Scientist: The target is a protein with a lysozyme inhibitor LprI N-terminal domain, from unclassified Candidatus Rokubacteria, and this may be only one domain of it. Its sequence is: MNTPGMTLVVLGLTAFCNSGASDGRLTSAQPGPITCALDPGGVRYQRPCEAQFASSAANIKAKASVLQKVGVELGLSRDKIAEVADKTLNSVAWLRDLCADWNACAISQDAYQERKTRLVAIEDNFYSLARQAEKLRQAGTTKSVSDPAVRDLEARFAVHVAEASRLAPGR

Our starting design is a 65-residue minibinder with three helices: DEDNRELLEIIAEGAEILRQLNPDPEEQARRVARLEDIAARLADGGDPISLAFDVLDAIDEAQNR

Where does it sit?

Colleague: On a mostly helical surface, where the target's A62, V66 and V70 offer nonpolar contact amid charged residues such as K63, K69, E134 and R137. All structures and binding outcomes here are predictions, with no measured affinities behind them.

Scientist: We'll compare each variant with the reference, meaning the best design so far. What does L8K/L56E/R65W do to the binder?

Colleague: It is a far poorer predicted binder, with no reliable pose. In the reference, helix 1's L8 grazes the target's G5, helix 3's L56 rests on its A62 and K63, and terminal R65 forms salt bridges to its E123 and D124. Charging a packing position or losing those bridges could be costly, but the substitutions can't be separated.

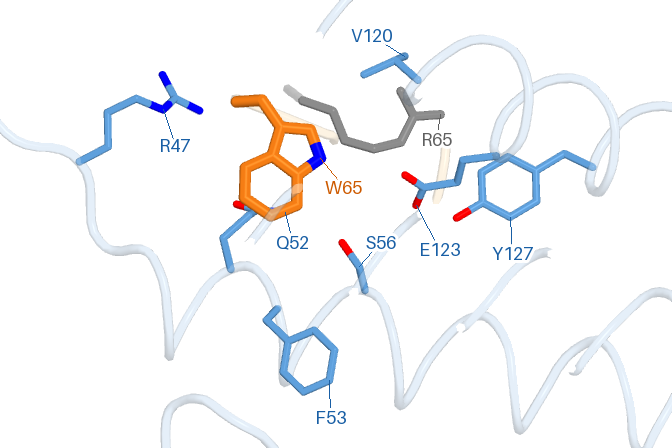
R65W near target R47, Q52, E123 and Y127, with the old side chain gray, the new one orange and target residues blue. Only one of the repeated predictions is pictured each time, with dashes for its possible hydrogen bonds; the description keeps to bonds found in a majority of the models.

Scientist: And D47A, in the loop before helix 3?

Colleague: That is computed to be strongly unfavorable, leaving the placement uncertain. The aspartate sits near the target's like-charged E134 but pairs with its R137. Alanine removes both interactions, so the salt bridge probably matters more than the repulsion.

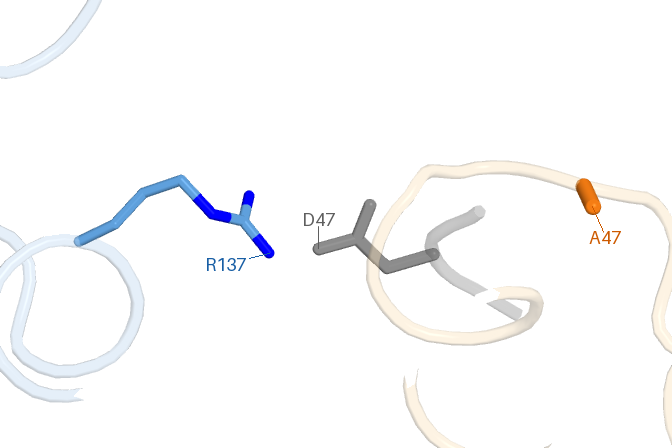
D47A beside target R137.

Scientist: What about Q20E/L56F/Q63I?

Colleague: This is a better predicted binder and becomes the reference. Position 20, in helix 1, has no stable contact either way. In helix 3, F56 keeps leucine's contacts and also reaches the target's V66 and Y127, while I63 trades a hydrogen bond to target S55 for packing against N59. The pose shifts, with binder F53 gaining target Y127 and R131 and binder L7 losing V66 and K69. Broader aromatic packing plausibly helps, though no substitution is isolated.

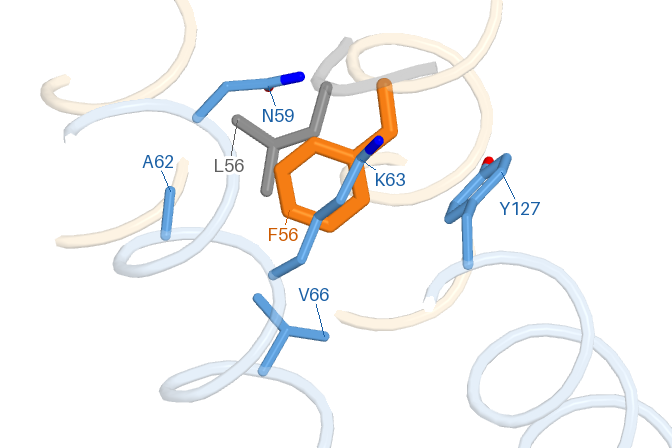
L56F among target N59, A62, K63, V66 and Y127.

Scientist: How does D1S/Q28R fare?

Colleague: It is computed to be favorable, so both substitutions carry forward. Neither the N-terminal residue nor position 28 in helix 2 holds a target contact, before or after. Binder L21 newly meets target A51, but the contacts don't really explain the gain.

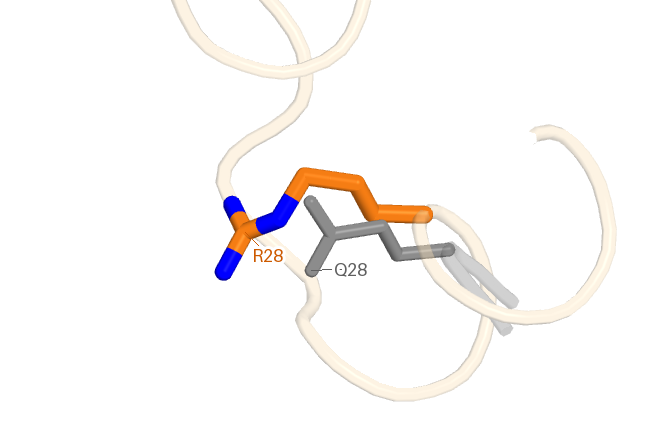
Q28R, with no target residue near enough to draw.

Scientist: What happens with I59H, in helix 3?

Colleague: It makes a much poorer predicted binder. Isoleucine only brushes the target's N59, whereas histidine packs against it. The pose moves, and although some contacts form, binder D3, I17 and E20 lose packing on target K69, S55 and A51. The polar ring may fit this spot badly enough to displace helix 1.

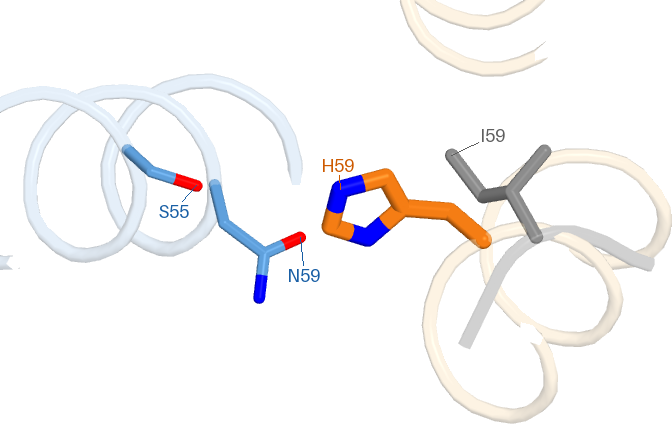
I59H near target S55 and N59.

Scientist: And I49E, at the start of that helix?

Colleague: The substitution is computed to be highly unfavorable, and no dependable pose emerges. I49 lies against the target's R137. Glutamate might seem a natural partner for arginine, but it gives up nonpolar surface and brings negative charge near the target's E73 and E134, which could explain the result.

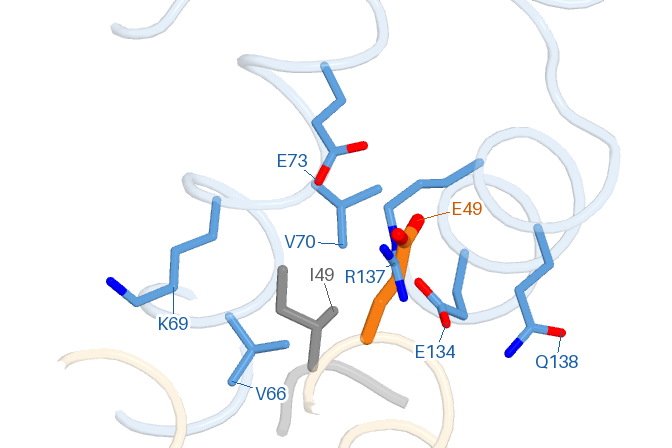
I49E with target V66, K69, V70, E73, E134, R137 and Q138.

Scientist: What does D60E/N64F do?

Colleague: It is computed to be about neutral, so the reference stays. In helix 3, E60 keeps the salt bridge to target K63, but loses the hydrogen bond to N59 and approaches the like-charged D124. In the tail, F64 replaces a backbone hydrogen bond to target Q52 with packing on Q52 and L95. Gains and losses may cancel in the shifted pose.

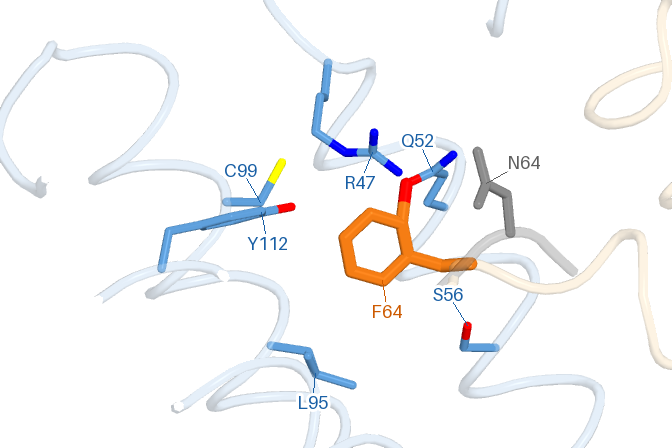
N64F near target R47, Q52, S56 and L95.

Scientist: How about I17K/S50D?

Colleague: That variant is a far poorer predicted binder. In helix 1, residue 17 leaves target S55 for F16, where lysine packs and hydrogen-bonds to the backbone. In helix 3, a lightly contacting serine becomes an aspartate that bonds to target Q138 but sits near negative E134. The binder shifts, and its D3 and E6 lose packing on target K69. Either substitution could be responsible.

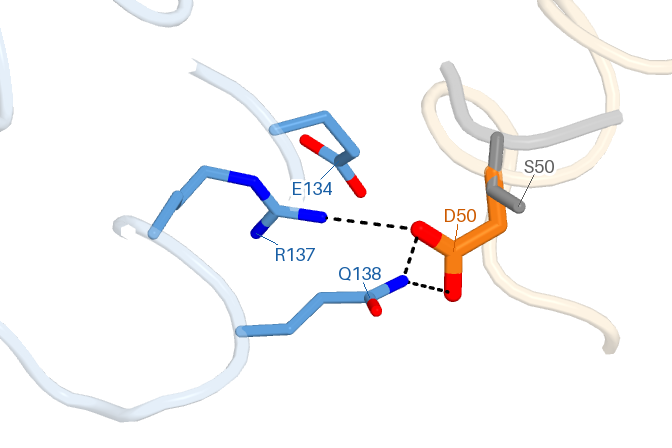
S50D beside target E134, R137 and Q138.

Scientist: And R65H, at the C-terminus?

Colleague: It is computed to be unfavorable. Here R65 bridges to the target's D124, packs against V120 and makes a backbone hydrogen bond to K116. Histidine, shorter and mostly uncharged, holds none of these, and binder L21 also loses target A51. Arginine's reach and charge seem useful.

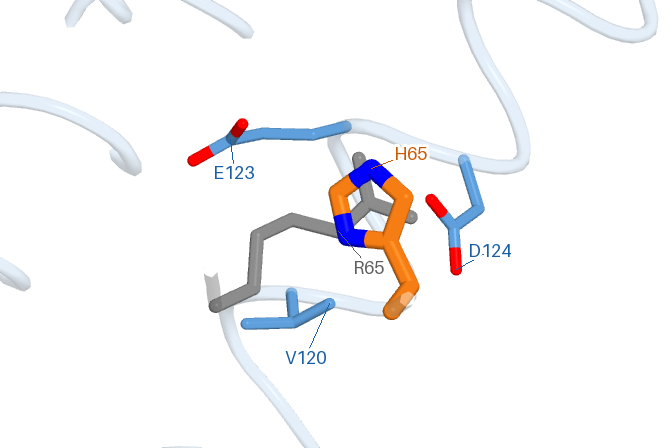
R65H near target V120, E123 and D124.

Scientist: What comes of I10V/F56L?

Colleague: A much poorer predicted binder. In helix 1, valine only skims the target's A62, where isoleucine packs. Leucine at 56 gains target N59 but gives up V66 and Y127, and the pose moves. That fits a need for bulk over this patch, though both side chains shrink together.

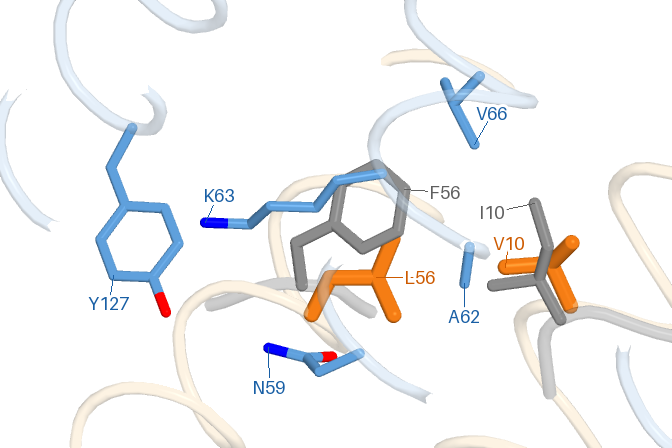
F56L, from I10V/F56L, with target N59, A62, K63, V66 and Y127.

Scientist: What about A58V, in helix 3?

Colleague: It is computed to be favorable and gives us a new reference. Neither residue has a lasting target contact. The pose shifts, bringing binder L8 onto target M6, while binder R65 leaves V120 and N64 loses its bond to Q52. Valine may alter the packing of the binder's own helices, but the contacts don't establish why it helps.

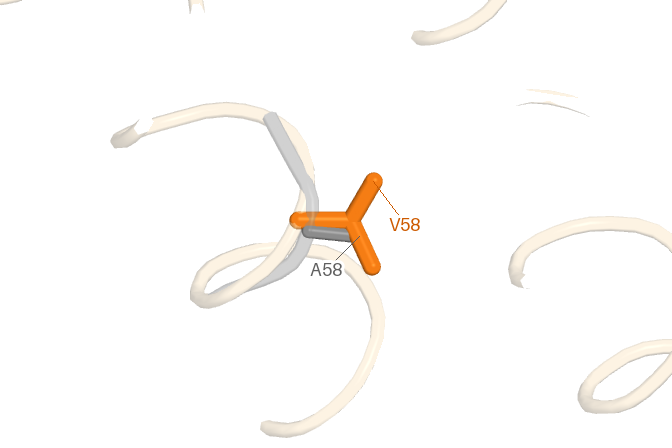
A58V, with no target residue within drawing range.

Scientist: And E16D/A52M?

Colleague: Predicted binding is essentially unchanged, and neither is kept. The shorter aspartate in helix 1 loses most of its contact with target F16. Methionine in helix 3 keeps target V66 and extends to K69, while binder D3 stops packing there. The extra reach brings no net gain in this pairing.

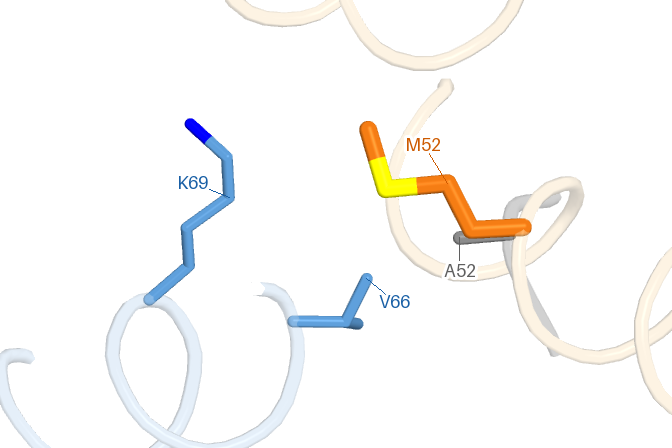
A52M beside target V66 and K69.

Scientist: How does A15L do, in helix 1?

Colleague: It is computed to be roughly neutral, so it isn't adopted. Alanine scarcely reaches the target's L13 and F16, and leucine packs against both as the pose shifts. Added hydrophobic contact doesn't automatically improve a design.

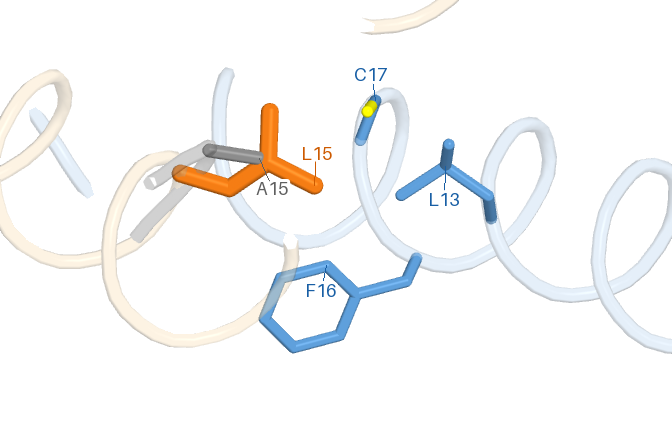
A15L near target L13, F16 and C17.

Scientist: What about L8V/I17H/R65Y?

Colleague: This one is a poorer predicted binder. V8 keeps the target's V9 but loses M6, and H17 adds a hydrogen bond to its packing on target S55. Tyrosine makes no stable contact, although R65 itself now only grazes the target. The pose moves and binder E13 loses target A58. No single cause stands out.

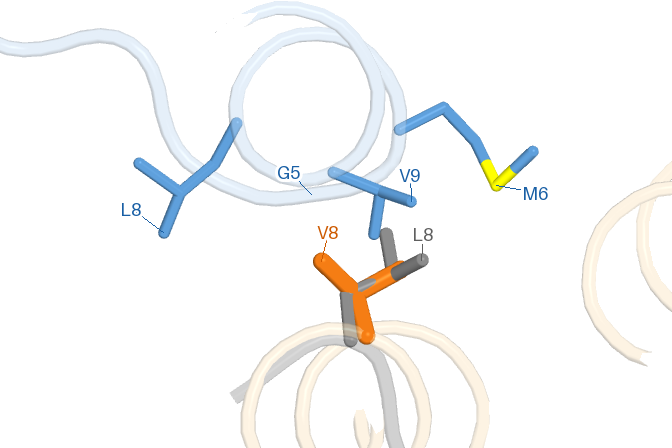
L8V with target G5, M6, L8 and V9.

Scientist: And D60E/R65D?

Colleague: The pair is computed to be unfavorable. E60 again keeps target K63, loses N59 and nears D124, this time also packing on Y127. D65 finds no partner, and binder L21 comes away from target A51, Q52 and S55. Since D60E appeared in a neutral variant, I suspect the charge reversal at 65, though the reference has since changed.

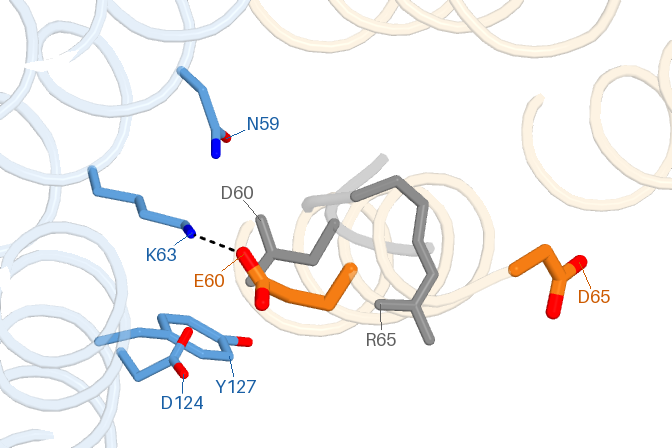
D60E, from D60E/R65D, with target N59, K63, D124 and Y127.

Scientist: What does I10V/E13I/F56R give?

Colleague: A far poorer predicted binder, whose position can't be assigned with confidence. In this reference, helix 1's I10 lightly touches target A62 and V66, and its E13 rests on A58. Arginine at 56 would put a positive charge beside target K63 in place of the aromatic ring. That is a plausible cause, but the other substitutions may contribute.

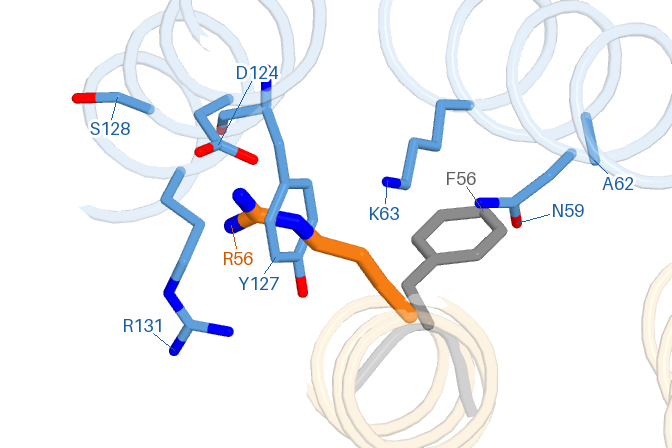
F56R near target A62, K63, Y127 and R131.

Scientist: How about L8V/L42Y?

Colleague: It is computed to be strongly unfavorable. Binder L8 and helix 2's L42 both pack against the target's M6. Valine loses that contact and tyrosine retains only a trace. In the shifted pose, binder L7 picks up M6, but D3 loses its salt bridge to target K69. The larger, more polar tyrosine may fit poorly, though it isn't tested alone.

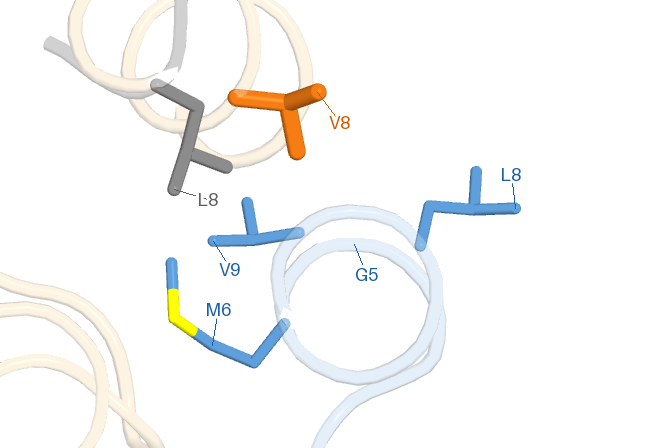
L8V beside target G5, M6, L8 and V9.

Scientist: And N4D/L8A/V32L?

Colleague: It is a comparable predicted binder, so the reference stands. Position 4, in helix 1, just brushes target M6 either way. A8 loses M6 and scarcely reaches V9, and L32 in helix 2 loosens the contact with target C17. With alanine tolerated here, lost packing at position 8 seems insufficient to explain the L8V variants.

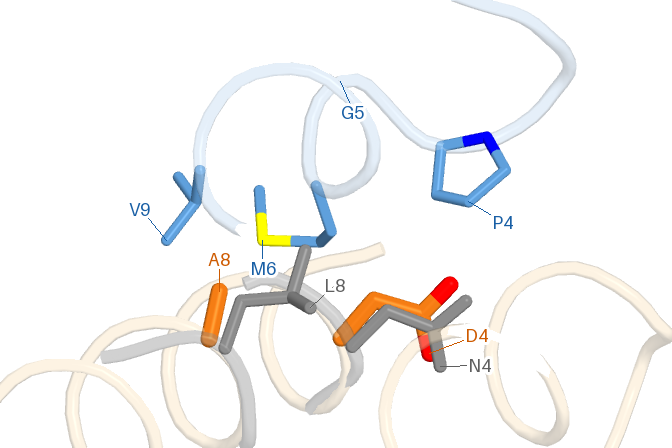
L8A and N4D near target P4, G5, M6 and V9.

Scientist: Which design comes out best overall?

Colleague: The one combining D1S/Q20E/Q28R/L56F/A58V/Q63I. It is a far better predicted binder than the start, with a confidently modelled interface. Its sequence is: SEDNRELLEIIAEGAEILRELNPDPEERARRVARLEDIAARLADGGDPISLAFDVFDVIDEAINR

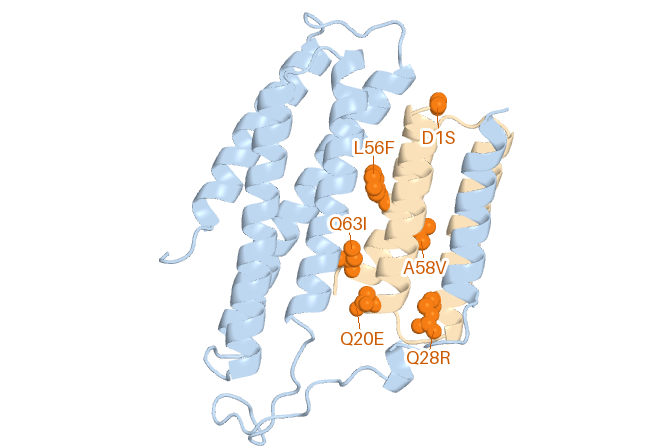
The final complex, with the target pale blue, the binder pale orange and side chains that differ from the start as orange spheres.

Scientist: So what does this target want from a binder?

Colleague: The predictions favor a nonpolar face on helix 3. Binder F53 and F56 cover the target's V66 and Y127, with A52 alongside, I49 against K69 and R137, and I63 against S56 and N59. Acidic residues surround that face: binder D47 pairs with target R137, D57 with R131, D60 with K63, and D3 and E6 with K69. Helix 1 extends the interface, with I17 and L21 around target S55.

Single substitutions give the clearest guidance. They favor keeping aspartate at binder position 47, isoleucine over glutamate at 49, isoleucine over histidine at 59 and valine over alanine at 58. They also favor arginine over histidine at 65, although its contacts fade in the final pose. Combined variants argue more tentatively against shrinking or charging position 56. Extra packing on the target's L13 and F16 brings no predicted benefit, so the priority is to preserve the aromatic center and the salt bridges around it.